# Fitting an antibody Fv to Na(+)-translocating NADH-quinone reductase subunit B

A surface that mixes hydrocarbon with charge poses a chemical problem for an antibody. Nonpolar side chains are favorably buried, but their charged and polar neighbors give up water at a cost unless they find new partners. The site considered here, on Na(+)-translocating NADH-quinone reductase subunit B from Paraglaciecola, presented such a mixture across strands, loops and helices.

The target sequence, possibly one domain of the protein: MFTYELQSVTTQKPDIEVVTVESHEMSLYILRLTIASRKGVVFDKQTKRPAVFRSTEHIREVLSECNVAYAELIHLSPYDEMIGNGKSERAMVLPLFI

The starting heavy and light variable domains: VH: QVQLVQSGAEVKKPGASVKVSCKASGYTSDEYIINWMRQAPGQGLEWMGWIMVLFGEPTYADKFQGRVTFTLDTSISTAYMELSRLRSDDTAVYYCARTPTAPTKKYEVKWGQGTLVTVSS VL: DVVMTQSPLSLPVTLGQPASISCRSSQSLLSSNGVSYLHWYLQKPGQSPQLLIYLADFRAWGVPDRFSGSGSGTDFTLKISRVEAEDVGVYYCMQELQTPHTFGQGTKLEIK

Computed backbone of the complex, before any changes:
């Protein structure tokens, strides 16, 4: 698995094959990118951990000048969230327009 | 549930080295960080550094840089902390703790039981 | 290094009453993405620390809702709405915005 530094993405504006936004409870998002057939996670240089975003709108701003072929949102289903026993993670994959 | 089991207590002389193991049991993923902390008797907590399981890259607190090494043996789900050139003020309980690489719905942090390292002449 | 300062250092509380612990950092813990990297731990007597609150105000898995965190930037508060006997121990705030990660001095909560 590869890492992509957040500021490098915003300055280099690479061609991106797939943007994968992973959502978490309380509207926290992780950003994954596939570039040149290499899937990686976007890292925050300050924390040295995956960058955490509070909205998909912020992610759109970060990627606004990149050429994106496909984007998707992966998160827990609404029904699983309502059940509240969340022992298994289920991915619901939705197209995301950027 | 994940549990972290550390190696047993050690008594060392000044100038020696100690290597503490931290074995994860239960099902685990590669998206975790193993942190190392210590707590001197009657004192607060001190972070020594971490190693990301997926990337294998350690980060050390400046205070321990050059004296500590973190390693992983992923085949047996075990992390190691080795501290060299021991001094009497290295006497502490040493903890490993597993934290998620990223926040998730289940932001679960597990600590090992601690390993007492006593350094005395 | 980011210095974390807790207040009070000793907190005697009557059972069933609320408790509040303050944590102040020497630098902002707010990331560029608007997330404060501040956590709260409890170390019960004779036990390893356990996470209570992460990222300032999220409760960790299995933590009762009488525990709540608040604050942003440099000033943070942990509140217990009704103290129970099992809440006795030492409470630590901890930052992980930047390395080295640092803990506060601890607040010892006791039943008076």
């Amino acid at each position: 698995m590869f890492t992509y530094e957040l500021q490098s993405v915003t300055t280099q504006k690479p061609d991106i094959e797939v943007v994968t936004v992973e959502s978490h409870e309380m509207s926290l998002y992780i950003l994954r990118l596939t570039i040149a057939s290499r899937k990686g996670v976007v890292f925050d240089k300050q924390t040295k951990r995956p960058a955490v975003f509070r909205s998909t709108e912020h992610i759109r701003e970060v990627l606004s000048e990149c050429n994106v072929a496909y984007a998707e949102l992966i998160h827990l289903s609404p029904y699983d969230e309502m059940i509240g026993n969340g022992k298994s993670e289920r991915a619901m994959v939705l197209p995301l327009f950027i | 549930q994940v549990q972290l089991v550390q190696s047993g207590a050690e008594v060392k002389k000044p100038g020696a080295s100690v290597k503490v193991s931290c074995k994860a049991s239960g099902y685990t993923s590669d998206e975790y960080i193993i942190n190392w902390m210590r707590q001197a008797p009657g004192q607060g907590l001190e972070w020594m550094g971490w190693i990301m399981v997926l990337f294998g890259e350690p980060t050390y607190a400046d205070k321990f840089q050059g004296r500590v090494t973190f390693t992983l043996d992923t085949s047996i789900s075990t992390a190691y902390m080795e501290l060299s050139r021991l001094r009497s003020d290295d006497t502490a309980v040493y903890y490993c703790a597993r934290t998620p690489t990223a926040p998730t719905k289940k932001y679960e942090v597990k600590w090992g039981q601690g390993t007492l390292v006593t350094v005395s002449s | 290094d980011v210095v974390m300062t807790q207040s009070p250092l000793s907190l005697p509380v009557t059972l069933g009453q609320p408790a509040s612990i303050s944590c102040r950092s020497s630098q902002s813990l707010l990331s560029s993405n608007g997330v404060s990297y501040l956590h709260w731990y409890l170390q019960k007597p004779g036990q390893s620390p356990q996470l209570l609150i992460y990222l300032a105000d999220f409760r960790a898995w299995g933590v009762p809702d009488r525990f709540s965190g608040s604050g942003s930037g440099t000033d943070f508060t942990l509140k217990i709405s009704r103290v129970e006997a099992e809440d006795v121990g030492v409470y630590y705030c901890m930052q992980e915005l930047q390395t080295p990660h640092t803990f506060g001095q601890g607040t010892k909560l006791e039943i008076k």

Residues are numbered sequentially along each chain, and those of the antibody are marked heavy or light. All structures and effects on binding came from a computational model's assessment of the interface, and none was measured. Each variant was compared with its template, the best design up to that point.

In the starting complex, target Arg49 formed a salt bridge with light Glu96, lay against heavy Ile33, Trp50 and Met52, and made backbone hydrogen bonds involving heavy Pro100 and Thr101. Heavy Glu31 paired with target Arg32.

1. The first variant had isoleucine in place of heavy Leu54, methionine in place of heavy Pro103 and isoleucine in place of light Phe58. On the target, the leucine had touched Met1, the proline Val52, and the phenylalanine Met26 and Leu28. The variant scored about level with the template and was not kept. The isoleucines still reached target Met1 and Leu28, while the methionine lay against target Arg49. Either these nonpolar exchanges were each tolerated or their effects canceled.

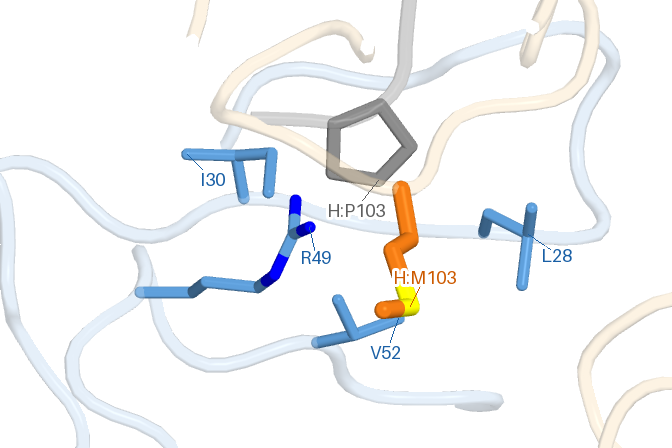
Methionine (orange) in place of heavy Pro103 (gray), with target Leu28, Ile30, Arg49 and Val52 in blue. Dashes in these pictures mark polar contacts in a single prediction; a bond that most other predictions lack is treated as absent in the text.

2. Leucine in place of heavy Trp50 was combined with leucine in place of heavy Ala102 and serine in place of heavy Thr104. The tryptophan had rested against target Arg49, the alanine against target Ile30 and Pro50, and the threonine against target His24. The predicted effect was negative, and the template stood. The model could not place this antibody reliably, so no contacts could explain the result or single out one mutation.

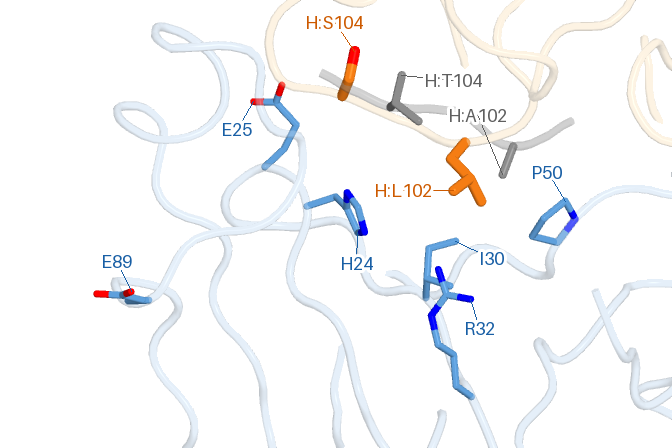
Leucine in place of heavy Ala102 and serine in place of heavy Thr104, with target His24, Ile30, Arg32 and Pro50.

3. Proline was put in place of heavy Lys105, a CDR-H3 residue that touched target Leu76. This variant scored above the template and replaced it. The proline met both Leu76 and Pro78 of the target; nearby, heavy Pro103 gained target Leu28 and heavy Thr104 lost target His24. A compact, uncharged ring probably suited this nonpolar patch better than lysine, and it may also have stiffened the loop.

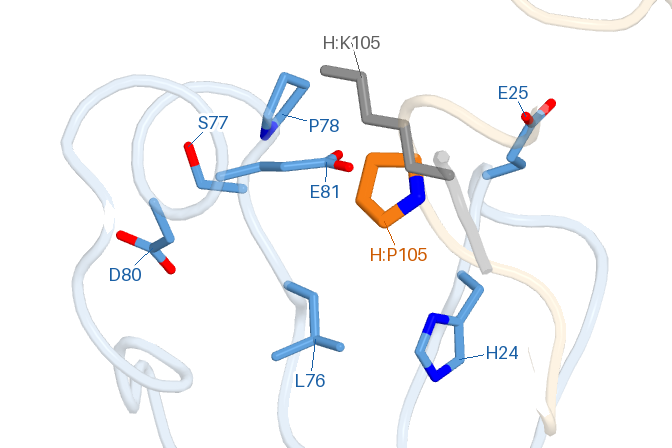
Proline in place of heavy Lys105, with target His24, Leu76, Ser77 and Pro78.

4. In CDR-L1, histidine was tried in place of light Tyr37, which lay against target Thr47. The predicted effect was neutral, and tyrosine stayed. Histidine kept the same contact, suggesting that a smaller aromatic ring could do the same work.

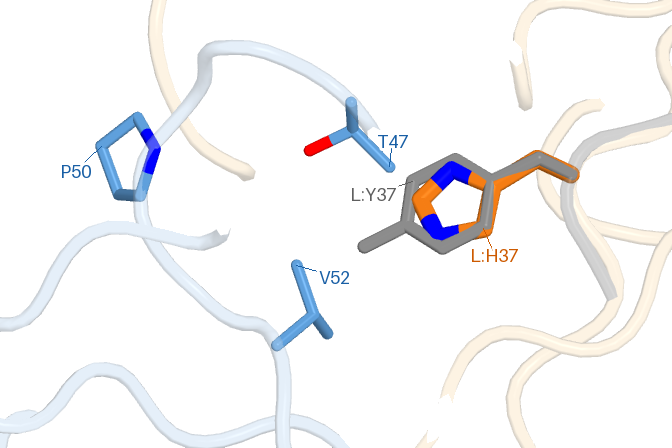
Histidine in place of light Tyr37, with target Thr47, Pro50 and Val52.

5. Glutamine went in place of heavy Thr59, a CDR-H2 residue that only grazed target Lys48. The variant scored much like the template, which was retained. Glutamine lay along the lysine and hydrogen-bonded to it, but the backbone bond between heavy Thr101 and target Arg49 disappeared. The new bond may have done little more than replace one to water.

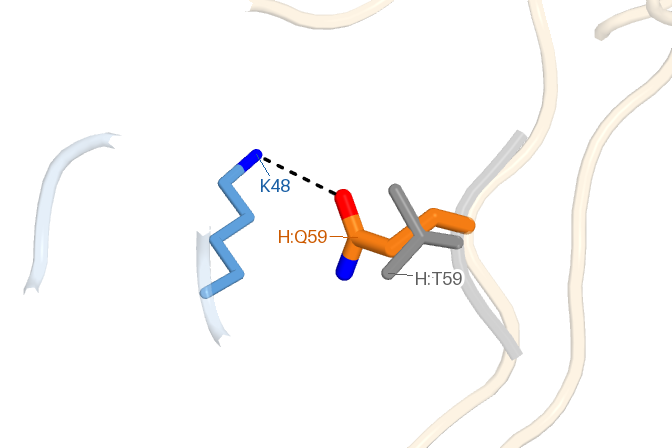
Glutamine in place of heavy Thr59, with target Lys48.

6. The next mutation was leucine in place of light Asn33, which in this template touched target Phe53 and His58. Its predicted effect was positive, and it was carried forward. Leucine kept those neighbors and added target Leu6, Ala51 and Val52, so a hydrocarbon side chain apparently matched this largely nonpolar recess better than an amide. The gain came even though heavy Pro100 and Thr101 lost their backbone hydrogen bonds with target Arg49.

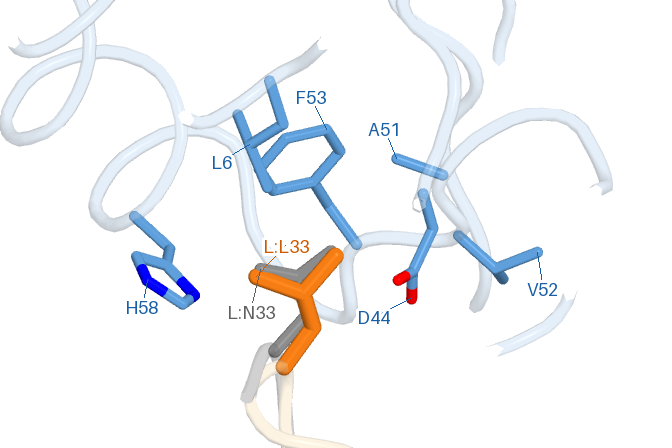
Leucine in place of light Asn33, with target Leu6, Ala51, Val52, Phe53 and His58.

7. This variant combined tryptophan in place of heavy Ala102, leucine in place of light Tyr37 and isoleucine in place of light Tyr54. The alanine had touched target Ile30 and Pro50, light Tyr37 had touched target Thr47, and light Tyr54, a framework residue, had hydrogen-bonded to target His24. The combination scored far below the template and was dropped. Tryptophan extended to target Arg32 and Val41, and leucine still met target Thr47, but isoleucine found no lasting partner. Crowding by the large ring and loss of the hydrogen bond were both plausible causes, though the three mutations could not be separated.

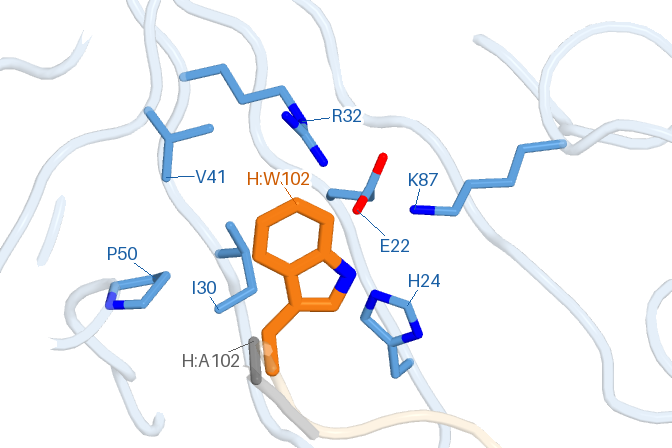
Tryptophan in place of heavy Ala102, with target Ile30, Arg32, Val41 and Pro50.

8. Leucine was then put in place of light Tyr54, the partner of target His24, as a single mutation. The predicted effect was negative, so tyrosine remained. Like isoleucine before it, leucine made no persistent contact, and heavy Pro103 also lost touch with target His24. Tyrosine's reach and hydroxyl group probably mattered here, since neither aliphatic replacement could supply them.

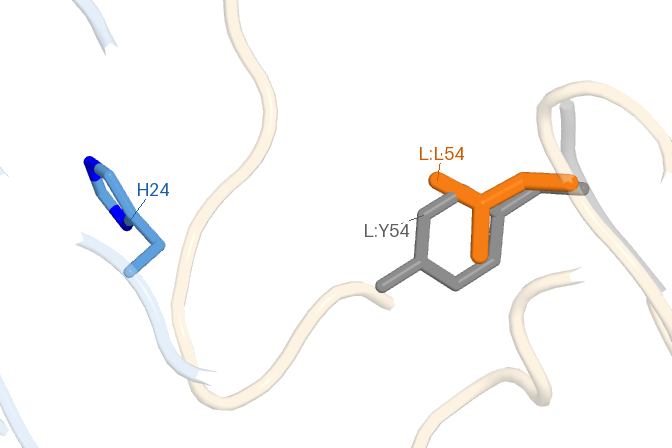
Leucine in place of light Tyr54, with target His24.

9. Glutamate was tried in place of light Asp57, a CDR-L2 residue with no consistent partner on the target. The variant scored on a par with the template and was not adopted. The longer side chain did form a salt bridge with target Arg54, but the attraction may have been offset by the cost of desolvating and ordering the charged groups.

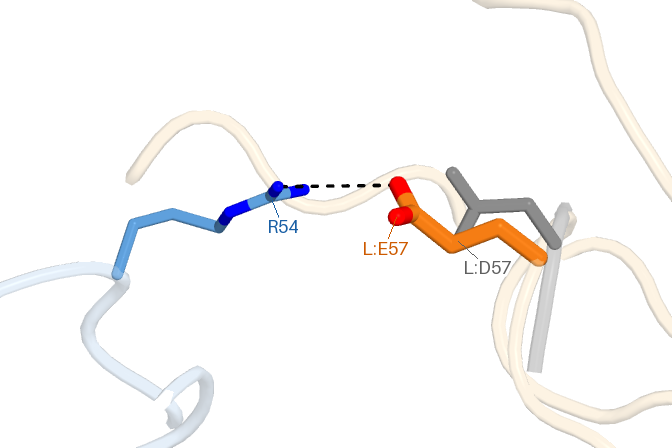
Glutamate in place of light Asp57, with target Arg54.

10. Tyrosine went in place of heavy Met52, which touched target Phe43. Predicted binding hardly changed, and methionine was kept. Tyrosine preserved that contact and hydrogen-bonded to the backbone of target Lys48, while heavy Pro100 and Thr101 recovered their bonds with target Arg49. Together with variant 6, this suggested that these backbone bonds were not decisive.

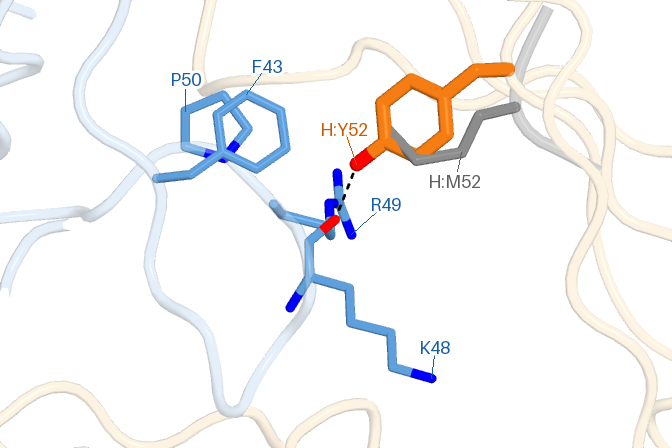
Tyrosine in place of heavy Met52, with target Phe43, Lys48, Arg49 and Pro50.

11. Lysine was put in place of light Ser31, which only brushed target Asp44 and Gln46. This variant scored below the template and was set aside. Lysine formed a salt bridge with the aspartate and a hydrogen bond with the glutamine. However, light Leu33, while gaining a backbone hydrogen bond with target His58, lost target Leu6, Ala51 and Val52. The polar contacts seem to have come at the expense of more valuable nonpolar packing.

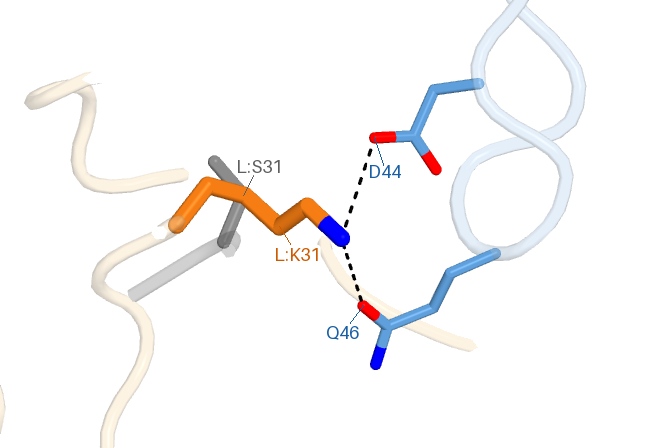
Lysine in place of light Ser31, with target Asp44 and Gln46.

12. Alanine in place of light Val35 shortened a side chain that touched target Val52 and Arg54. The predicted effect was negligible, and the template was unchanged. Alanine retained only target Val52, while light Leu55 picked up target Leu28. Valine's extra bulk was apparently dispensable or compensated for.

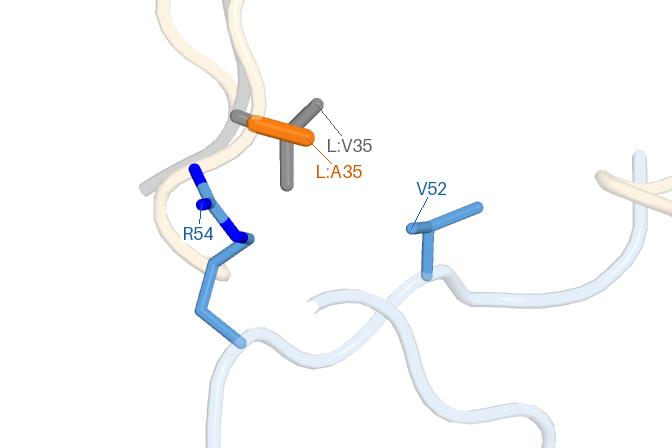
Alanine in place of light Val35, with target Val52 and Arg54.

13. Tyrosine in place of light Phe58 added a hydroxyl to a ring lying against target Ser27 and Leu28. The two designs scored about alike, so phenylalanine stayed. Tyrosine hydrogen-bonded to the serine and still touched the leucine, a contact that isoleucine had also kept in variant 1. The position appeared to accept several sizable side chains.

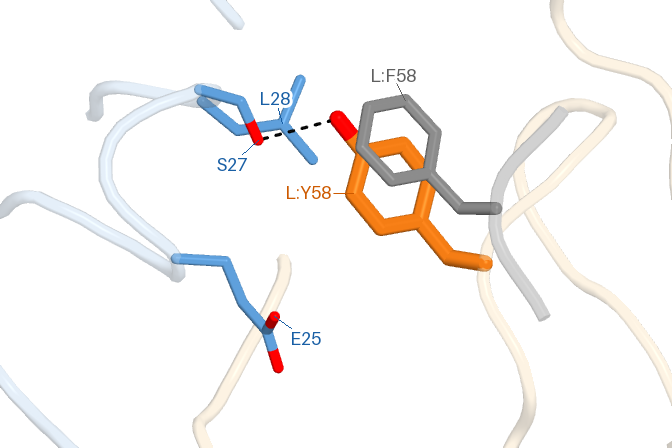
Tyrosine in place of light Phe58, with target Glu25, Ser27 and Leu28.

14. Glycine in place of heavy Ala102 removed the methyl group beside target Ile30 and Pro50. The predicted effect was neutral, and alanine was retained. Glycine made no stable contact, but neighboring heavy Pro103 now touched target Ile30, perhaps making up the loss. Small residues were thus tolerated, whereas leucine and tryptophan had appeared only in combinations that scored below their templates.

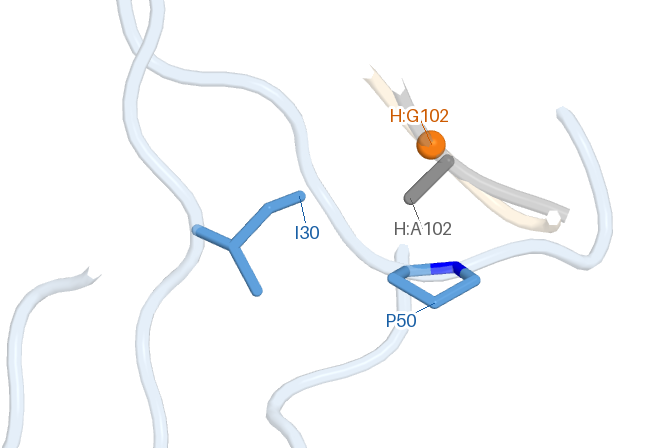
Glycine in place of heavy Ala102, with target Ile30 and Pro50.

15. Glutamine in place of heavy Ile33 was combined with histidine in place of light Ser32 and glutamate in place of light Asp57. The isoleucine had lain against target Arg49, the serine had made a backbone hydrogen bond with target Gln46, and the aspartate had lacked a regular partner. The variant scored above the template, and all three mutations were kept. Histidine preserved the backbone bond, lay against target Asp44 and Gln46, and hydrogen-bonded to that aspartate. Glutamate again paired with target Arg54, while the new glutamine scarcely reached target Arg49. Because glutamate alone had been neutral, the gain presumably required at least one of the other mutations. Histidine's contacts made it a plausible contributor, but no variant isolated it.

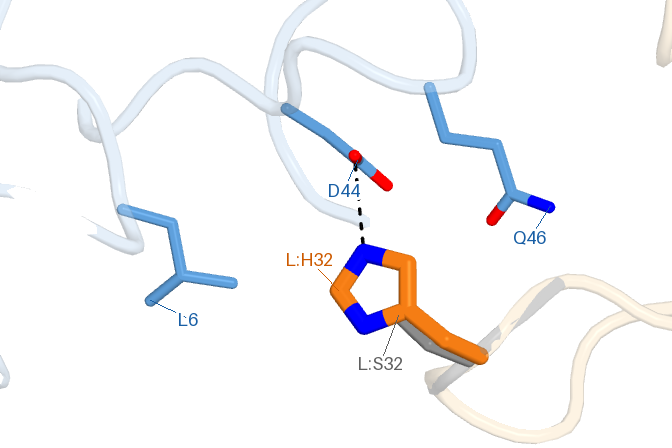
Histidine in place of light Ser32, with target Leu6, Asp44 and Gln46.

Variant 15 was the best design overall and scored far above the start, with a confidently predicted interface. It differed from the start by heavy Gln33 and Pro105 and light His32, Leu33 and Glu57.

Its sequence: VH: QVQLVQSGAEVKKPGASVKVSCKASGYTSDEYQINWMRQAPGQGLEWMGWIMVLFGEPTYADKFQGRVTFTLDTSISTAYMELSRLRSDDTAVYYCARTPTAPTPKYEVKWGQGTLVTVSS VL: DVVMTQSPLSLPVTLGQPASISCRSSQSLLSHLGVSYLHWYLQKPGQSPQLLIYLAEFRAWGVPDRFSGSGSGTDFTLKISRVEAEDVGVYYCMQELQTPHTFGQGTKLEIK

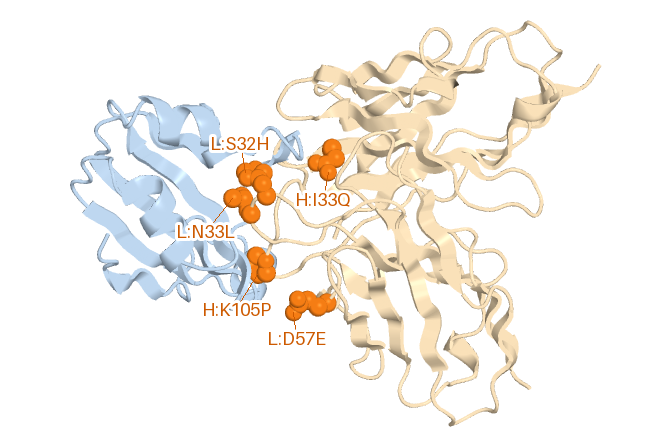
The whole final complex, with the target in pale blue, the antibody in pale orange and the side chains that differ from the start as orange spheres.

The predictions most clearly favored nonpolar side chains facing nonpolar patches: leucine at light 33 against target Leu6, Ala51 and Phe53, and proline at heavy 105 against target Leu76 and Pro78. They also favored keeping tyrosine at light 54, near target His24. Histidine at light 32, glutamate at light 57 and glutamine at heavy 33 were favored only as a set. The salt bridges from light Glu96 to target Arg49 and from heavy Glu31 to target Arg32 were present at both start and finish, as was the contact of heavy Trp50 with target Arg49, though none was tested alone.

The predictions disfavored an aliphatic residue at light 54, lysine at light 31 and, less certainly, bulk at heavy 102. Single mutations that added a hydrogen bond or salt bridge brought no predicted gain in binding, so the modeled target appeared to favor well-matched nonpolar packing first, with polar contacts added where they left that packing largely intact.